An arginine stands out on the largely helical binding site of the target, the type II secretion system pilot lipoprotein GspS from an unclassified Pantoea. The binder is a nanobody, numbered sequentially along its chain. Nothing here is measured: structures and binding effects alike are computational predictions.

Target sequence: MKMTNRLRTCVFVFLATALSGCQQHPPAKTLQPQQLNQLSALVAGSNWTRDYCQRSDIPDQQTLMRGALGQAKTRGWNTAQIEPQMLSNAINQRYAALTKDNQTNAQKCAALNVAIAPFLSHMRG

Starting nanobody: QVQLVESGGGLVQAGGSLRLSCTASGYTSGIDLTAWYRQAPGKERELVAAILFTGYTYYADSVKGRFTISRDNTKNTVSLQMDSLKPEDTAVYYCNAQVPSGSFVGFDDFWGQGTQVTVSS

Co-folded model of the target and the binder:
Amino acid sequence: MKMTNRLRTCVFVFLATALSGCQQHPPAKTLQPQQLNQLSALVAGSNWTRDYCQRSDIPDQQTLMRGALGQAKTRGWNTAQIEPQMLSNAINQRYAALTKDNQTNAQKCAALNVAIAPFLSHMRG
Amino acid sequence: QVQLVESGGGLVQAGGSLRLSCTASGYTSGIDLTAWYRQAPGKERELVAAILFTGYTYYADSVKGRFTISRDNTKNTVSLQMDSLKPEDTAVYYCNAQVPSGSFVGFDDFWGQGTQVTVSS
Repeated sequence: MKMTNRLRTCVFVFLATALSGCQQHPPAKTLQPQQLNQLSALVAGSNWTRDYCQRSDIPDQQTLMRGALGQAKTRGWNTAQIEPQMLSNAINQRYAALTKDNQTNAQKCAALNVAIAPFLSHMRG
Repeated sequence: QVQLVESGGGLVQAGGSLRLSCTASGYTSGIDLTAWYRQAPGKERELVAAILFTGYTYYADSVKGRFTISRDNTKNTVSLQMDSLKPEDTAVYYCNAQVPSGSFVGFDDFWGQGTQVTVSS
């Protein structure tokens, strides 16, 4: 049934648009590769926004990683299987892809400021 | 818009092998994640294997050591080599891809139509 073009709007909506969100709520004891993909995107996007969008209020990568993993743990994700080097590698490669994207910095900043705002807000509390 | 085409399913005897392929087209920003799911009758769809843009691979415990996911970027193809097949592997196998959205931290999710794998005892 393709008539209802419904993107699943579960926990992943303000972090990512994943079709499997509601149907695929992961158990707490298994790492899902979609979760790693999402965490790396949030941190890389926040790093890039700090560096290119005059957002010096955004903290360093280690603080962002801690915040992302904390929010993931609160949602029941199994963060114990996320090795720090695995997450850092994904972050760095995504940051490089963001830099190479051919949109202007102004376009990237506009999109990123909107998209990361809920994540940054939850980090402060 | 991404289109995924699966191939390689079929009927095989227990202990045999199959190779599934998923070829992607219609994307411009690259695929961040390609995964294989399977769904047996009366069961929930489950993640079987995945490969991230970084090259990291994931396997469900039930298939580790028997299944191998690989990517050929020159052909935009992700393959699942399935060895030592068991009747419990019988399912429809679906290819799934995540592609970055315009928000840079969000993803659009695409699915193939599925290919049947049947393992006879």

That arginine, target R94, forms a salt bridge with binder D32. The binder's CDR2 and framework gather around target P33 and Q34, with CDR2 extending to Q93, while CDR3 runs from target N37 toward L112 and A115. Each design modifies the incumbent, the best design so far, initially the starting nanobody.

## Design 1: Y56F, S103R

Should Y56F and S103R be adopted, the target is expected to be held far more weakly. Binder Y56 in CDR2 rests against target M86, and S103 in CDR3 grazes A111, L112 and A115. The variant cannot be placed reliably, so the lost hydroxyl and the bulky cation cannot be judged separately.

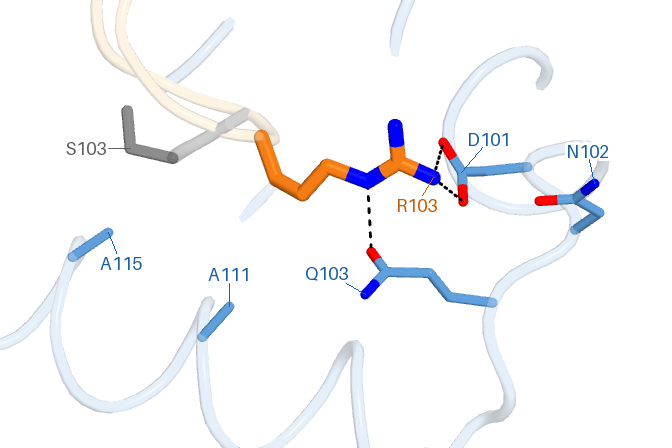
S103R near target Q103, A111 and A115, with the old side chain gray, the new one orange and target residues blue. In every panel, a dashed line is a polar contact in that particular model; some don't hold up in repeat predictions, and the text doesn't count them.

## Design 2: F107L

The prediction for F107L is impaired binding. The binder's CDR3 phenylalanine spans target N37, A41 and R94; leucine keeps N37 and picks up Q38 but loses the others. A broad ring probably covers this surface better.

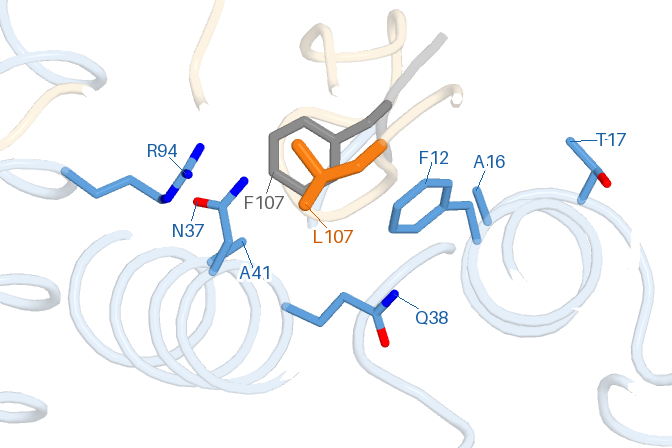
F107L with target N37, Q38, A41 and R94.

## Design 3: Y56I

Variant Y56I shows a computed loss in affinity. Isoleucine still meets target M86, but the pose shifts, suggesting that a shorter, branched side chain supports CDR2 less well than a flat ring.

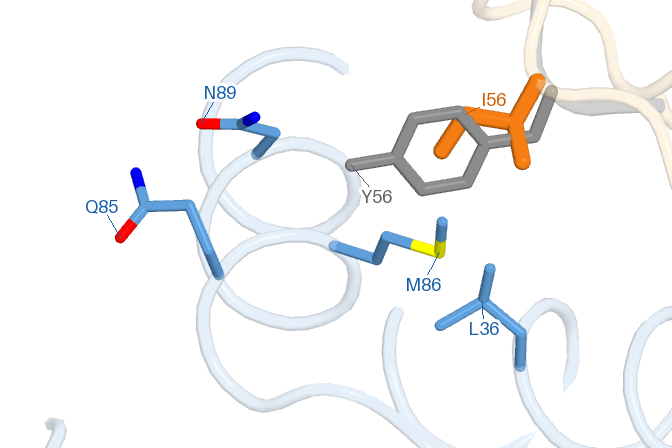
Y56I with target L36, M86 and N89.

## Design 4: Q98L, S103W

The Q98L and S103W variant is modelled as a far worse binder than the incumbent. Binder Q98 in CDR3 touches target Q34 and hydrogen-bonds to N37. Leucine cannot make that bond, and tryptophan may crowd binder position 103, but without a dependable pose both explanations are tentative.

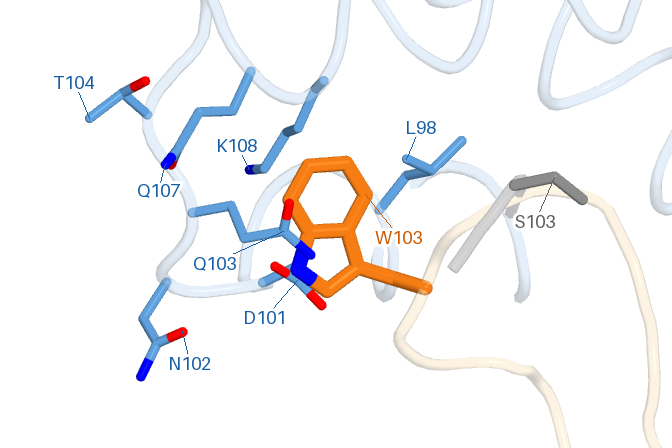
S103W laid onto the earlier pose, near target D101, Q103 and K108.

## Design 5: N96R, S103T

Carrying N96R and S103T, the binder is predicted to bind far worse. N96, at the base of CDR3, only brushes target Q34. Threonine adds just a methyl group whereas arginine adds length and charge, but the complex is too uncertain to assign blame.

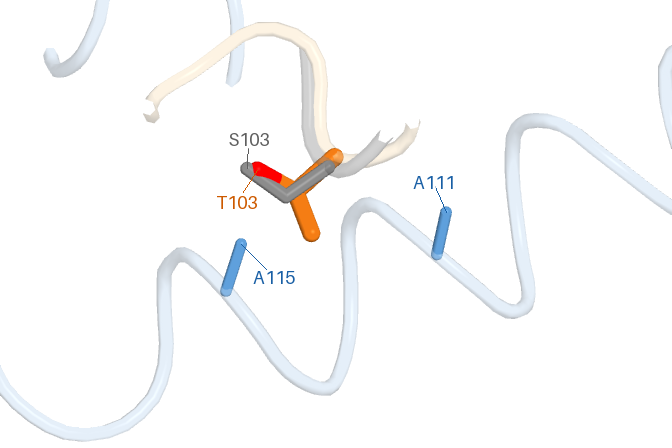
S103T beside target A111 and A115.

## Design 6: F53D, F107W

Judged against the incumbent, F53D with F107W greatly diminishes predicted binding. Binder F53 in CDR2 lies against target Q93 and R94. Aspartate could in principle pair with the arginine, but it sacrifices nonpolar surface, while tryptophan needs more room at binder position 107. No credible pose emerges.

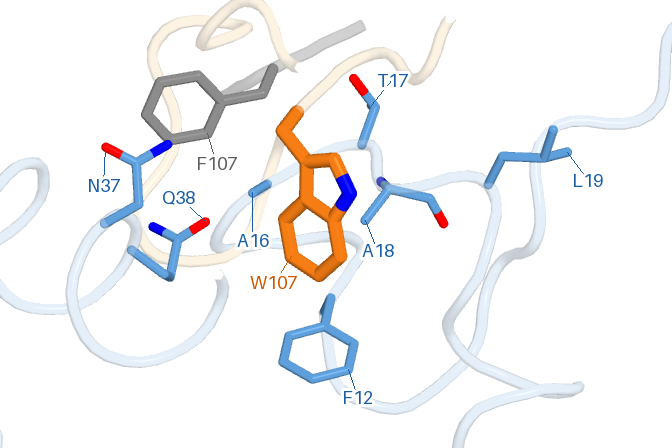
F107W laid onto the earlier pose, near target F12, N37 and Q38.

## Design 7: S103F, D109F

With S103F and D109F, the expected hold on the target is far weaker, and the binder's placement is unresolved. D109 in CDR3 has no lasting target contact to lose. Every replacement of binder S103 has fared badly, though always with a partner, so a need for serine is only an inference.

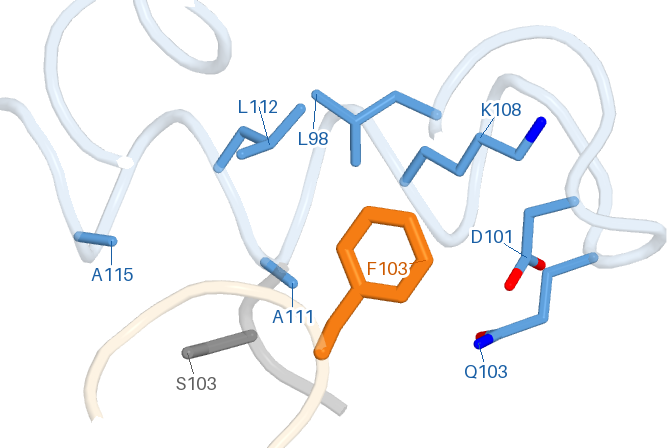
S103F among target L98, K108, A111 and L112.

## Design 8: D32L

The prediction for D32L is essentially unaltered binding. This CDR1 replacement gives up the salt bridge to target R94, and leucine meets Q38 in a different pose. The tie may reflect another way of docking, so it says little about the bridge's worth. The incumbent stays.

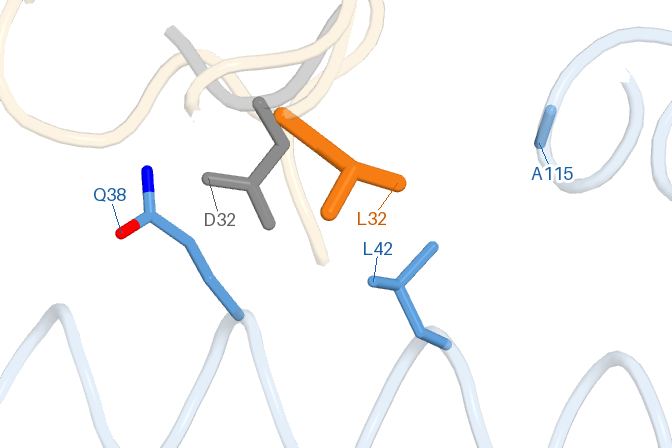
D32L with target Q38, L42 and A115, the old binder laid onto the new pose.

## Design 9: D109Y

Variant D109Y shows a computed loss in affinity. The aspartate has no stable target partner and the variant's pose is uncertain, so contacts offer no explanation. An effect on CDR3's shape or charge is possible.

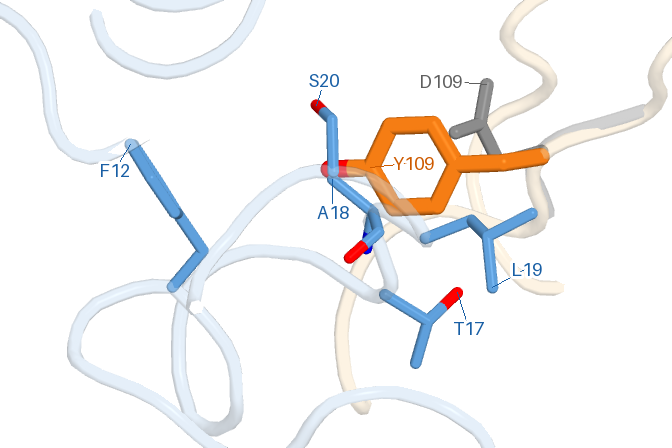
D109Y laid onto the earlier pose, near target T17, A18 and L19.

## Design 10: L52H, F104Y

The L52H and F104Y variant is modelled as a better binder and becomes the incumbent. In CDR2, histidine keeps leucine's contact with target L36, gives up P33 and hydrogen-bonds to N37. In CDR3, tyrosine stays among target L98, K108, A111 and L112, losing Q103 but hydrogen-bonding to D101.

Both replacements add a polar partner while retaining packing, a plausible source of the gain, though neither is tested alone. Binder F107 meanwhile loses target R94, so that contact appears dispensable.

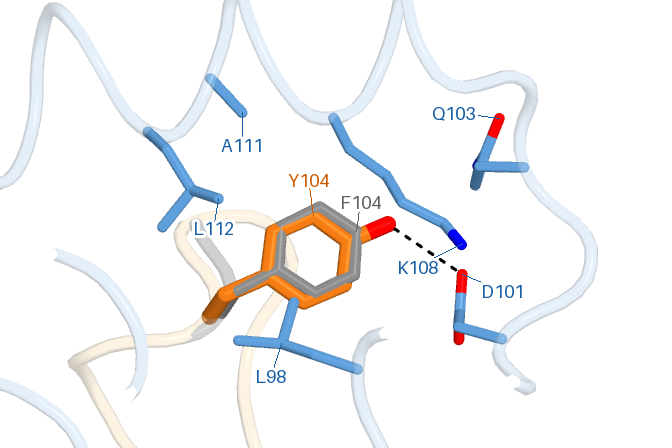
F104Y among target L98, D101, K108, A111 and L112.

## Design 11: T54L, G102Y

Carrying T54L and G102Y, the binder is predicted to bind far worse. T54 in CDR2 sits against target A90 and Q93, and G102 in CDR3 skims A111. Either larger side chain could crowd the interface, but no trustworthy pose is available to check.

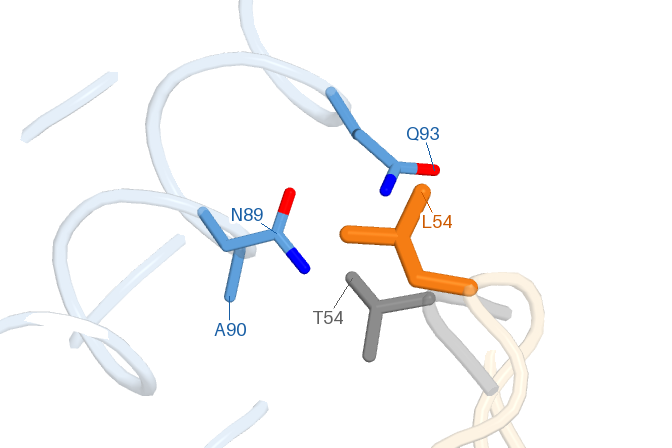
T54L laid onto the earlier pose, beside target N89, A90 and Q93.

## Design 12: G106T

Judged against the incumbent, G106T improves predicted binding and is carried forward. Neither residue makes persistent target contact, so no direct interaction explains the gain. The pose shifts, and threonine may help by restricting CDR3 where glycine leaves it flexible.

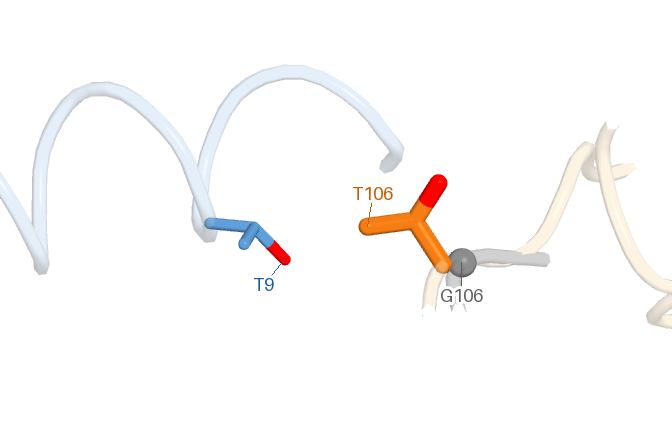
G106T with target T9.

## Design 13: Y27H, Y56V

Should Y27H and Y56V be adopted, the expected hold on the target weakens. Binder position 27 in CDR1 has no regular target contact either way. Y56 by now spans target P33, L36 and M86, whereas valine reaches only L36 in a shifted pose. The missing ring is the likelier cause, consistent with Y56I.

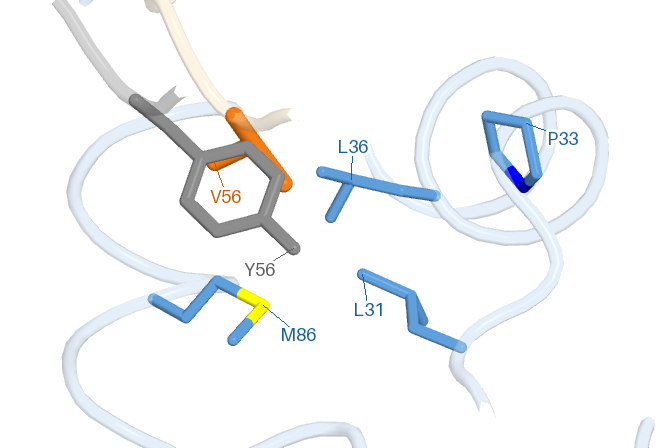
Y56V with target P33, L36 and M86.

## Design 14: Y27F, F107P

The prediction for Y27F with F107P is severely impaired binding. Binder position 27 again contributes no lasting contact. Proline abandons target N37 and A41 and only grazes L112 and A115 in a different pose, probably because it both removes the aromatic ring and constrains the CDR3 backbone.

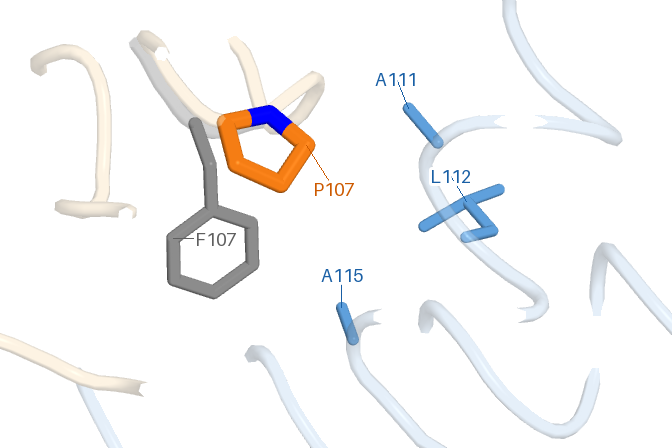
F107P near target A111, L112 and A115, the old binder laid onto the new pose.

## Design 15: V105L

Variant V105L shows a large computed loss in affinity. Leucine keeps this CDR3 valine's contacts with target A41, L42 and A115 and adds I116. As the pose shifts, binder Y104 also gains a hydrogen bond to target Q103, and F107 regains R94. These additions do not explain a loss; the hydrophobic recess may simply fit valine, with leucine displacing the loop.

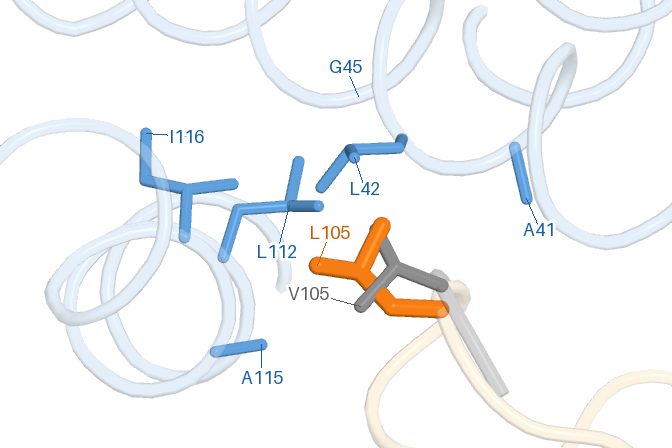
V105L among target A41, L42, A115 and I116.

## Design 16: H52L, Y56L

The H52L and Y56L variant is modelled as a far worse binder. Restoring leucine at binder position 52 trades the hydrogen bond to target N37 for contact with L36. Leucine at 56 loses target P33 and L36 and merely brushes M86, N89 and A90. In the shifted pose, binder Y58 slides from target P33 to L31, and binder Q98 touches Q34. The lost bond and lost ring may both contribute.

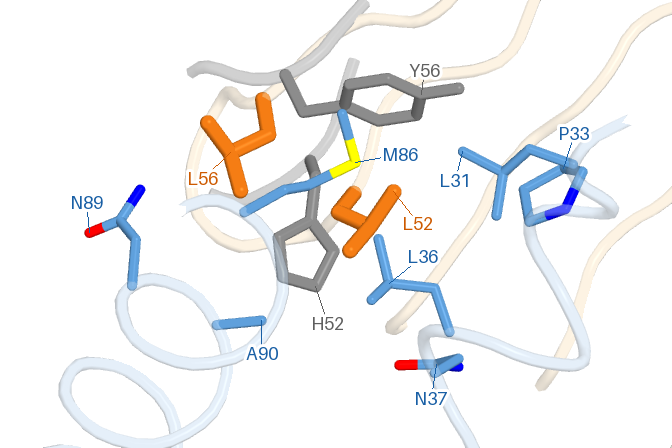
H52L and Y56L with target P33, L36, N37 and M86.

## Design 17: Y27D, D108G

Carrying Y27D and D108G, the binder is predicted to bind far worse and has no well-defined pose. Neither original residue engages the target consistently, so contacts leave this unexplained. New charge in CDR1 or added flexibility in CDR3 might disturb the loops.

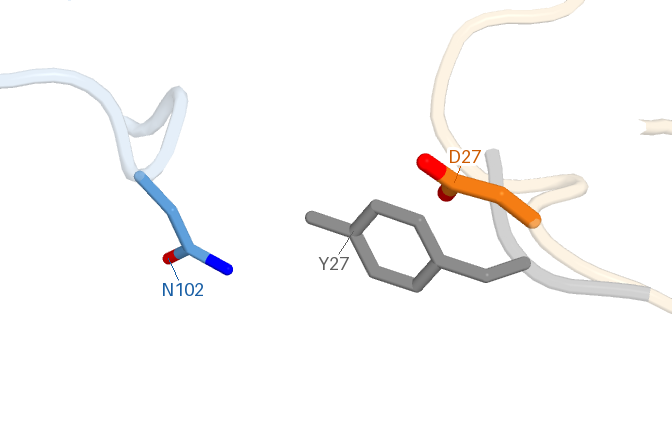
Y27D laid onto the earlier pose, with target N102.

## Design 18: F53L, G102S

Judged against the incumbent, F53L with G102S improves predicted binding, and both are kept. Leucine holds target Q93 but releases R94, while serine, like glycine, only skims A111. Binder H52 gains contact with target A90, and T54 with N89. A smaller nonpolar side chain may let CDR2 settle closer, though serine could also steady CDR3.

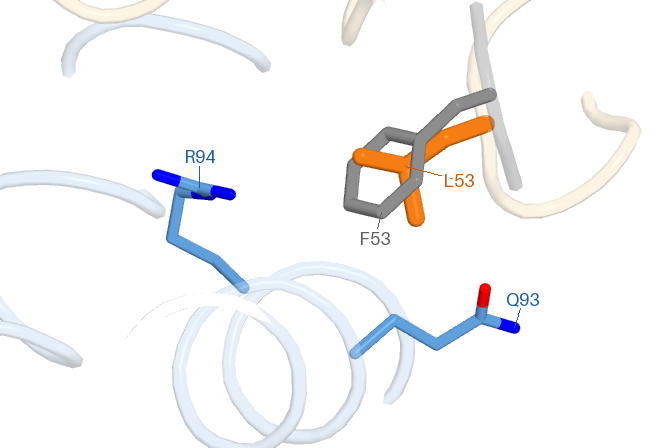
F53L beside target Q93 and R94.

## What the target wants

Design 18 is the best overall, with a confidently modelled interface and far better predicted binding than the start. It carries L52H, F53L, G102S, F104Y and G106T.

Final nanobody: QVQLVESGGGLVQAGGSLRLSCTASGYTSGIDLTAWYRQAPGKERELVAAIHLTGYTYYADSVKGRFTISRDNTKNTVSLQMDSLKPEDTAVYYCNAQVPSSSYVTFDDFWGQGTQVTVSS

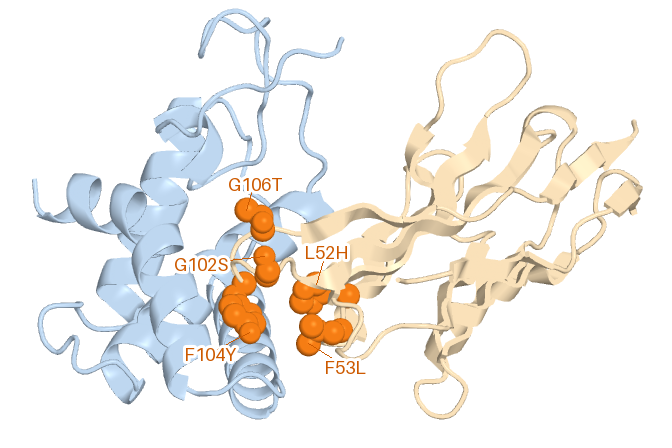
The final complex, with the target pale blue, the binder pale orange and side chains that differ from the start as orange spheres.

In CDR3, the predictions favor tyrosine at 104, bonding to target D101 beside L98 and L112; compact valine at 105 against A41, L42 and A115; and phenylalanine at 107 over N37 and A41. Small residues at binder positions 102 and 103, and threonine at 106, accompany them.

In CDR2, they favor histidine at 52, sharing target N37 with binder Q98; leucine at 53 against Q93; threonine at 54 by A90; and tyrosine at 56 over L36 and M86. Support for positions 52, 53, 54, 98 and 102 to 104 comes only from paired replacements. Binder L33, Y37, L47, A50 and Y58 surround target P33 and Q34 but are untested, and D32 retains its salt bridge without proving essential.

The predictions argue against aliphatic replacements for the binder's rings at 56 and 107, leucine at 105, aromatics at 109 and, less certainly, bulk at 102 or 103. They favor close fit, with hydrogen bonds alongside nonpolar packing, over simply adding size.